Binder design against a histidine triad (HIT) family protein

The binder covers a patch near the N-terminus of a histidine triad (HIT) family protein, where a short helix and neighboring loops present isoleucine, phenylalanine and proline side chains bordered by charged and polar groups. Every structure and binding outcome here is computed, and none is measured.

Target sequence: MAEDCIFCRIVAGDIPGRIVAETDHAVAFLDANPLAPGHTLVVPREHYARLDEIPSDEAADLFGAVHDITDSVEAAVDADAVSIGINDGEAAGQEVPHTHVHLVPRFEGDGGGPFHAINPNSEQPSDAELDEIADAIRDA

Starting design, a 69-residue minibinder: SGRFRLYASLLEQYAGQGRNASSEEEFDRYFEIVDIILELAEKSGFSEEELEYFDEVREENLEAWEARQ

Folding the sequences together gives this model.
Amino acid sequence: MAEDCIFCRIVAGDIPGRIVAETDHAVAFLDANPLAPGHTLVVPREHYARLDEIPSDEAADLFGAVHDITDSVEAAVDADAVSIGINDGEAAGQEVPHTHVHLVPRFEGDGGGPFHAINPNSEQPSDAELDEIADAIRDA
Amino acid sequence: SGRFRLYASLLEQYAGQGRNASSEEEFDRYFEIVDIILELAEKSGFSEEELEYFDEVREENLEAWEARQ
């Protein structure tokens, strides 16, 4: 448990959160500054800043918790859909260095964008660049 | 920033609950939480202006509580 982490303090109960689910390795609680009604964060119990720091069994439990609670979040606020995502790293906009999965309820006409709207100025890679990237991912 | 809004929202929530407490014991419980958040904020790399805002949230709600006594 990291004493300088606000999410660790919420998980520990030092700062009361609105806890909505718990598993062996994950805790879900409402975002204090929600983007939409029912905006929920699902976090590992232990302090891992980045996704790749999470041991595989704990990561499986974390994403299992996401899977299990999503319908409840959607139903609780009568949402039409849920956007699910992680900002993993400062360049992606991560501001709390404790991995957290966002569950953001969506409503028809809410004006929000899909994930493919991230960085709309991206250039299309060539076929050769795609092949090189695919090789690099496999070799990493 | 999202991090600033997170801290601000939590401070405003608990300091607000403290100002509206029905007893000194209840006020003290909420302000213990407020002080935990402020301690974290001091360690979290916020600017001097951001920290001043957090302190103002605490102070304004403390003054409001005291005025109700």

At the start, the binder's N-terminal loop meets target E95. Helix 1 lies across target I6, F7, P16, A32 and N33, and helix 2 covers target D4, I6, R9 and D14 to P16. All edits are to the binder, and each trial is built on and compared with the current lead.

1. R5G/A41G removes an arginine resting on target N33 and an alanine with no lasting target contact. Predicted affinity is higher, and this becomes the current lead. G5 only grazes target N33, and G41 stays off the interface. A long side chain at position 5 may be a burden, though either edit could be responsible.

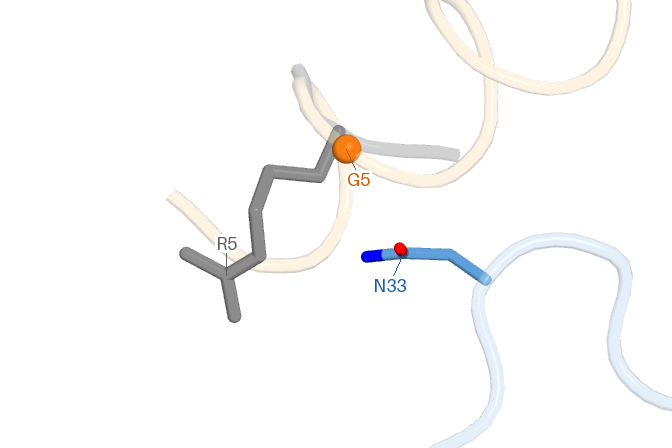
R5G beside target N33, with the old side chain in gray, the new residue in orange and the target in blue. Each close-up shows one of several predicted models, with close polar atoms joined by dashes; the text counts only contacts that most of the models share.

2. S1D/L40H changes a serine that brushes target E95 and a leucine seated against target D4, I6 and R9. The result is a large predicted loss. No reliable binding arrangement emerges, possibly because histidine suits target I6 poorly or because aspartate repels target E95.

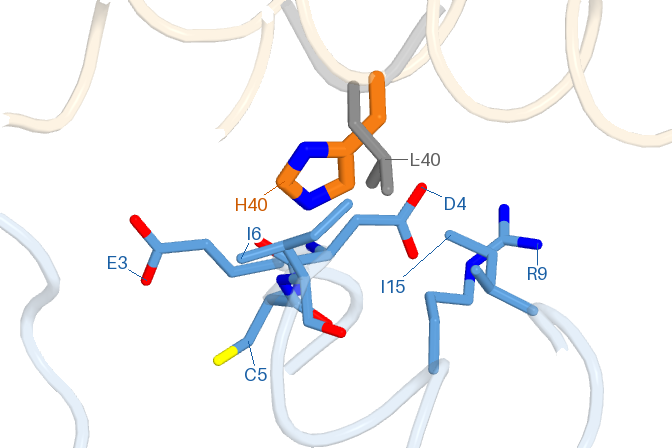
L40H with target D4, I6 and R9.

3. L6H/L40P replaces that same helix 2 leucine, plus the helix 1 leucine touching target I6 and F7. The calculation strongly disfavors the pair and cannot place the binder with confidence. Both hydrophobic contacts are probably compromised, and proline may also distort helix 2.

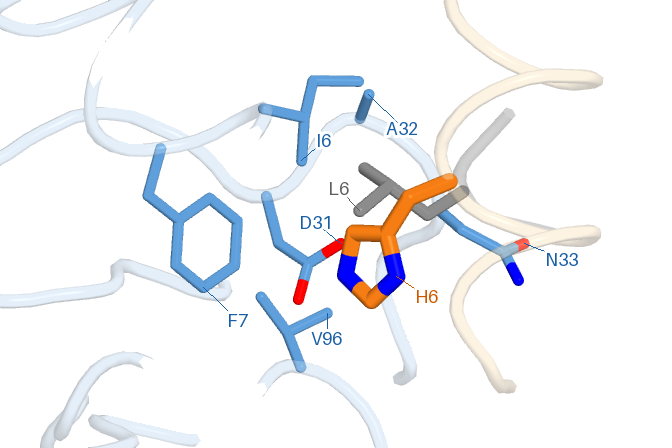
L6H with target I6, F7 and A32.

4. L6I/K43V alters the leucine on target I6 and F7 and the lysine that forms a salt bridge with target D4. Predicted affinity is lower. The isoleucine keeps only target F7, valine touches target D4 without pairing charges, and binder G2 loses its backbone hydrogen bond to target E95. These losses may outweigh new contacts with target V96 and A32.

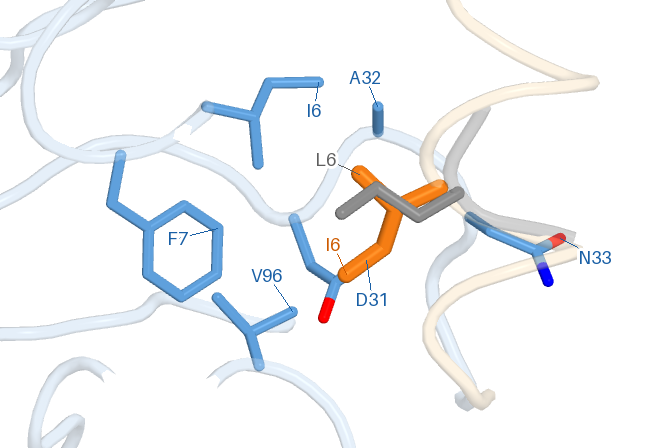
L6I with target I6, F7 and V96.

5. G2H/I37Q changes the loop glycine whose backbone bonds to target E95 and a helix 2 isoleucine lying on target I15. By the model, this design is much less likely to bind. H2 trades that bond for hydrogen bonds to target D31 and N33, Q37 still meets target I15, and binder L40 leaves target R9. A polar amide against a hydrophobic side chain is one plausible cost.

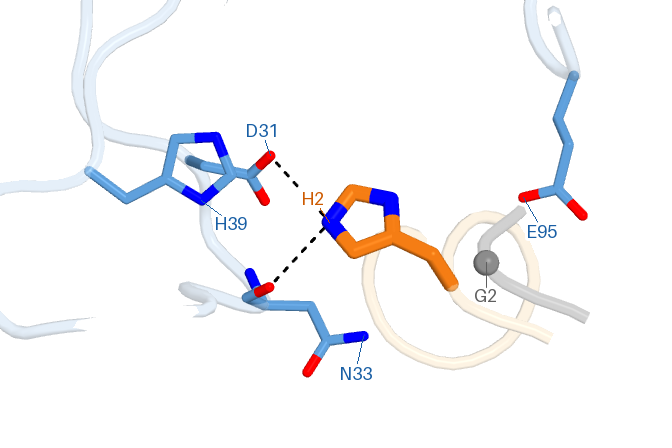
G2H with target D31, N33 and E95.

6. L6S/Q13E shrinks the leucine on target I6 and F7 and puts a charge on a glutamine that just reaches target R18. This is predicted to be harmful. E13 forms a salt bridge with target R18, but S6 hardly meets the target, and binder G2 loses its bond to target E95. The new charge pair apparently cannot make up for the missing hydrophobic packing.

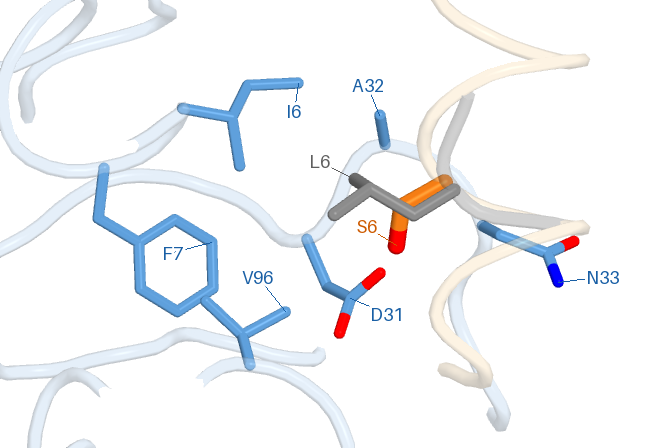
L6S with target I6, F7, D31, A32 and N33.

7. I33K/K43E replaces the isoleucine on target P16 and reverses the charge facing target D4. Predicted affinity is far lower, and the model finds no dependable complex. Lysine on a nonpolar patch and glutamate beside an aspartate could both contribute.

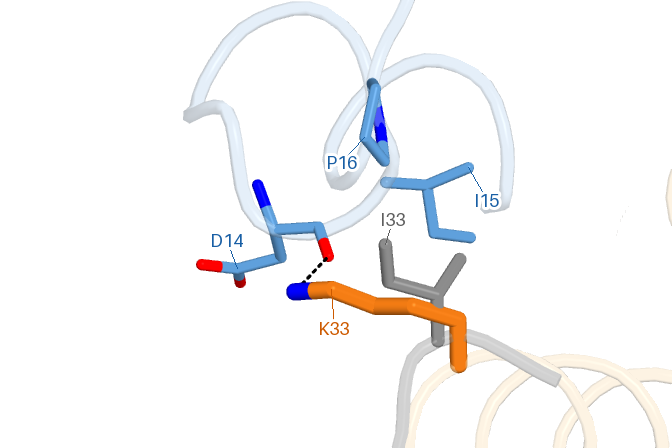
I33K with target D14, I15 and P16.

8. G2R/K43N changes the glycine bonded to target E95 and the lysine paired with target D4. The combination is predicted to be harmless but no better, so the current lead stays. R2 keeps the backbone bond, pairs with target D31 and contacts target N33 and L35, while N43 scarcely reaches target D4. Either the old salt bridge matters little or the new contacts offset its loss.

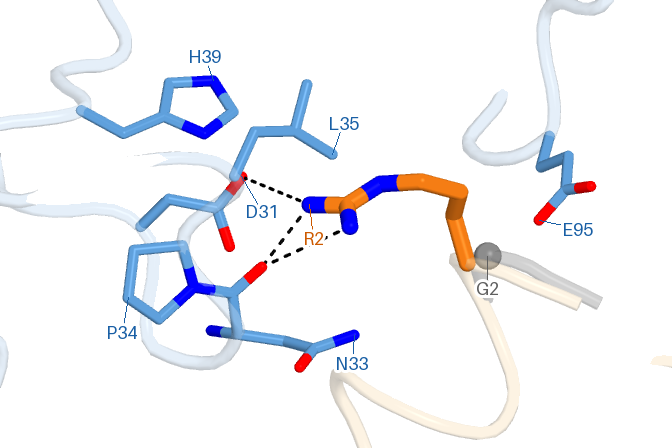
G2R with target D31, N33, L35 and E95.

9. I33Y/L40F puts aromatic rings in place of the isoleucine on target P16 and the leucine on target D4, I6 and R9. A large predicted loss follows. Both rings keep those partners and F40 adds target E3 and C5, but binder I37 loses target I15. The extra bulk may change how helix 2 sits.

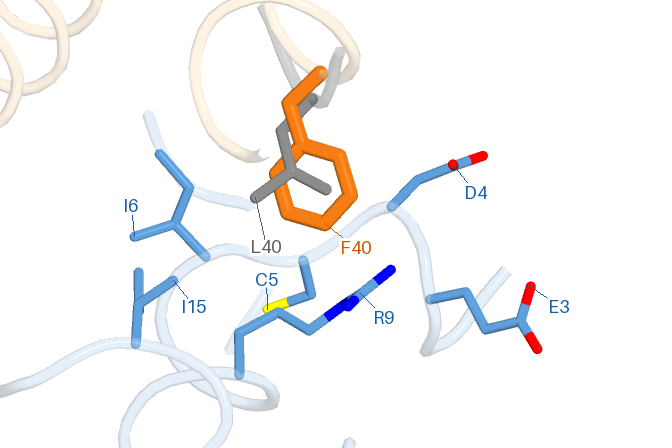
L40F with target E3, D4, C5, I6 and R9.

10. G5M, on its own, gives a long side chain to the glycine skimming target N33. It is disfavored by the calculation. Methionine rests on target N33 much as the original arginine does, which suggests that filling this space is unhelpful, with or without a charge.

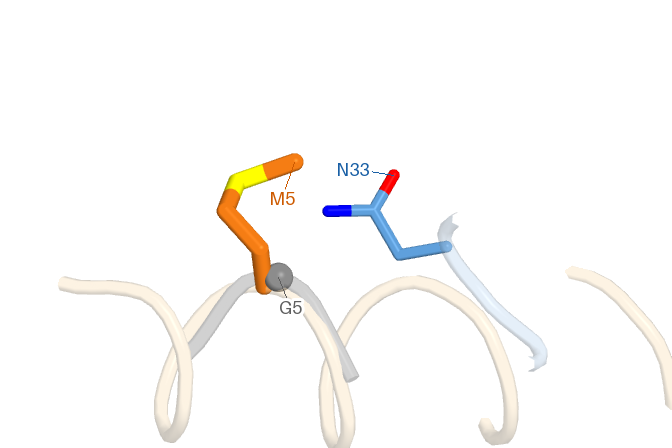
G5M beside target N33.

11. I33Y/I36Y enlarges the helix 2 isoleucines touching target P16 and I15, respectively. Predicted affinity is much lower. Y33 adds target I15 and Y36 adds target R9, which binder L40 no longer touches. As in trial 9, the rings may be too bulky, although I33Y is common to both trials and could account for both.

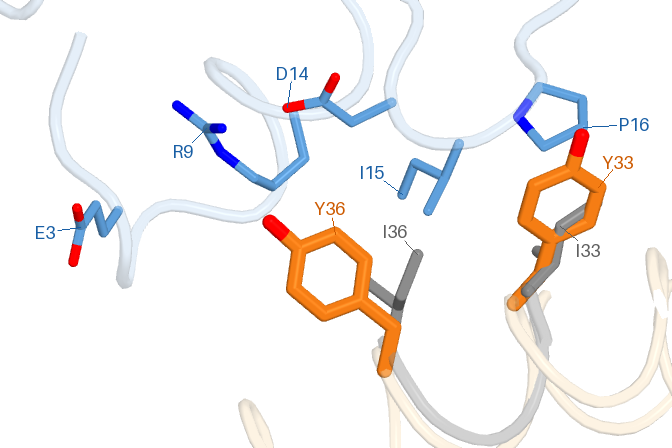
I33Y/I36Y with target R9, I15 and P16.

12. G2H/L40N replaces the glycine bonded to target E95 and the leucine against target D4, I6 and R9. The model makes this design less likely to bind. H2 hydrogen bonds to target D31, N33 and E95, while N40 bonds to the backbone of target D4 and keeps target I6 but loses R9. The added polar contacts seem a poor substitute for leucine's nonpolar surface.

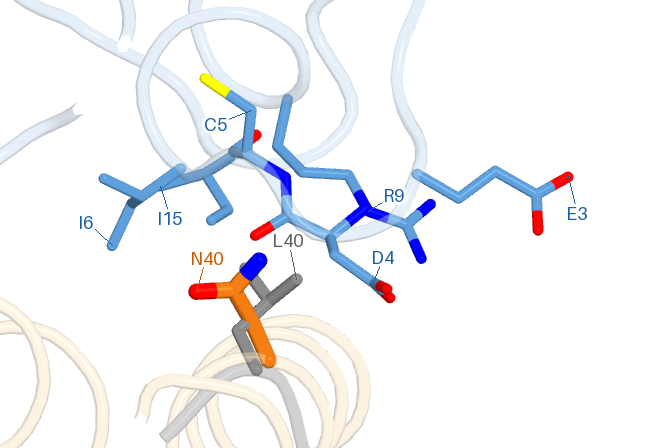
L40N with target D4, I6 and R9.

13. R3M/G5S changes the loop arginine, which leans on target E95 and bonds to it through the backbone, and the glycine near target N33. The outcome is a predicted loss. M3 keeps both interactions and adds target V96, and S5 remains marginal at target N33. The contacts do not explain the result.

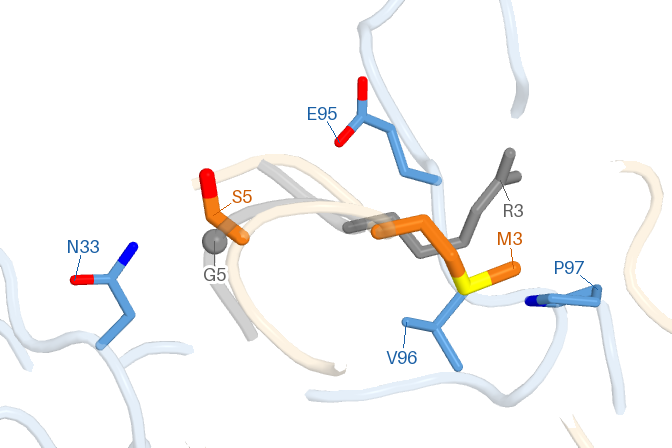
R3M/G5S with target N33, E95 and V96.

14. S9L/L10V enlarges a serine against target A32 and N33 and shortens a leucine against target I6 and A32. The pair is predicted to be very harmful, leaving the binder's placement uncertain. Leucine may crowd the target loop, and valine may fall short of target I6 or weaken helix 1.

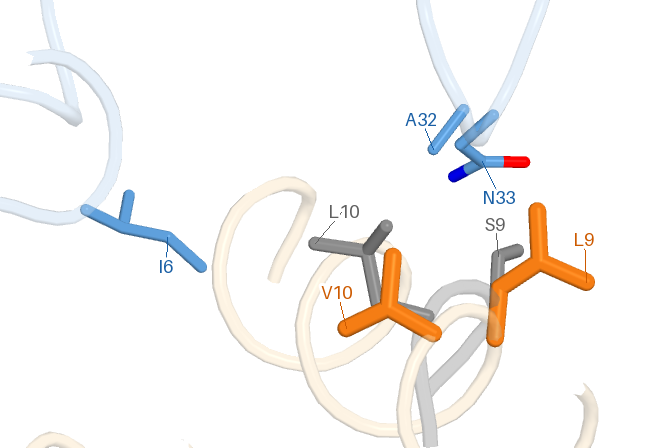
S9L/L10V with target I6, A32 and N33.

15. R3A alone trims the arginine that lies against target E95 and makes a backbone hydrogen bond to it. The calculation favors this edit, and it joins the current lead. A3 still touches target E95, though the hydrogen bond is gone. The contacts offer no clear cause, but a short side chain may be easier to accommodate here.

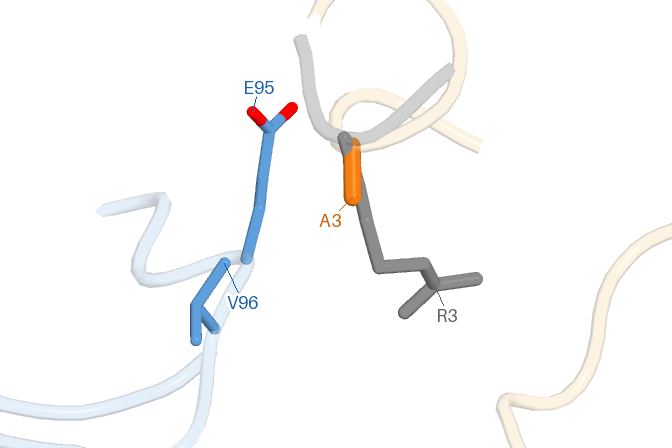
R3A with target E95 and V96.

16. L6F/K43N changes the leucine on target F7 and the lysine paired with target D4. Predicted affinity is about the same, and neither edit is kept. F6 spreads over target I6, F7, I10, F29, D31 and A32, while N43 nearly lets go of target D4. The site seems to have room for a ring, whose packing may offset the lost salt bridge.

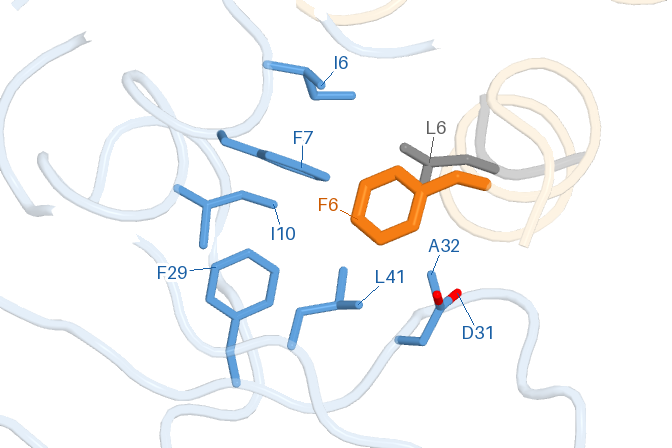
L6F with target I6, F7, I10, F29, D31 and A32.

17. Y14N/I33V shrinks two residues lying on target P16, of which the tyrosine also hydrogen bonds to that proline's backbone. This gives a predicted gain, and both edits enter the current lead. N14 only brushes target P16, V33 contacts target I15 and P16, and binder Q13 bonds to the backbone of target A32, while binder I36 loses target D14. Less bulk may let the helices settle better, but neither edit can be credited alone.

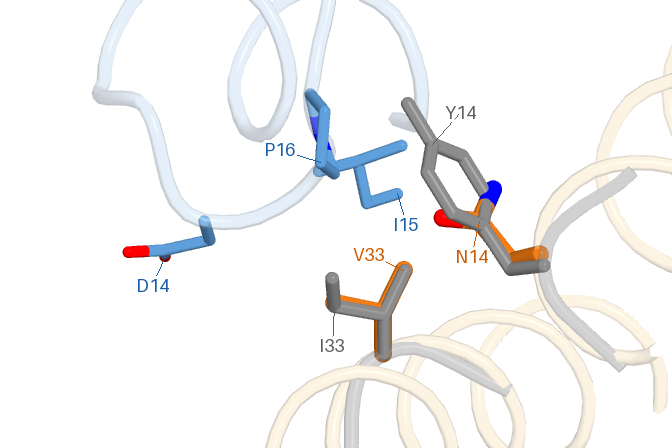
Y14N/I33V with target D14, I15 and P16.

18. L6I/I37L swaps the leucine on target F7 and the isoleucine on target I15 for their isomers. Predicted affinity is lower. Each keeps its partner and L37 also reaches target I6, so the contacts leave the loss unexplained. L6I also appears in trial 4, hinting that branching close to the backbone fits poorly at this position.

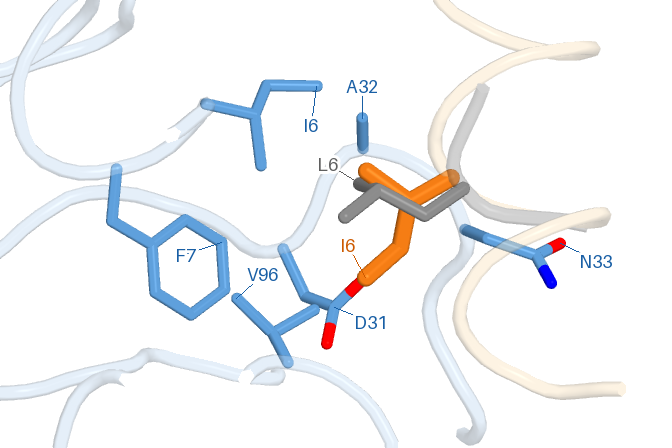
L6I with target I6, F7 and A32.

The best design is the current lead from trial 17, carrying R3A/R5G/Y14N/I33V/A41G. Its predicted affinity is far higher than that of the starting design, and its interface is modelled with confidence.

Final sequence: SGAFGLYASLLEQNAGQGRNASSEEEFDRYFEVVDIILELGEKSGFSEEELEYFDEVREENLEAWEARQ

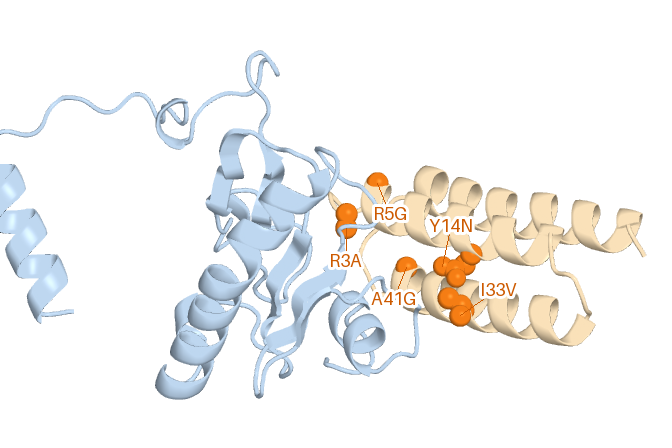
The final complex, with the target in pale blue, the binder in pale orange and the side chains that differ from the start as orange spheres.

For this target, the predictions favor a hydrophobic face of moderately sized side chains. Binder L6, Y7 and L10 cover target I6, F7 and A32, binder V33, I36 and I37 cover target I15 and P16, and binder L40 sits against target D4, I6 and R9. Leucine is the preferred choice at position 40, and position 6 appears to take leucine or phenylalanine. Most of these preferences are inferred from paired edits, and binder Y7 is never varied.

At the edges, the predictions favor small residues: binder A3 by target E95, G5 by target N33, S9 by target A32, and N14 together with V33 by target P16. Binder Q13 hydrogen bonds to the target backbone, and binder K43 pairs with target D4, although asparagine is tolerated there in the pairs tried.

The designs the calculation disfavors suggest avoiding polar or aromatic replacements on the hydrophobic face of helix 2, proline within that helix, an acid facing target D4, isoleucine or polar residues at position 6, and a long side chain at position 5. Extra contacts alone do not reliably raise predicted affinity.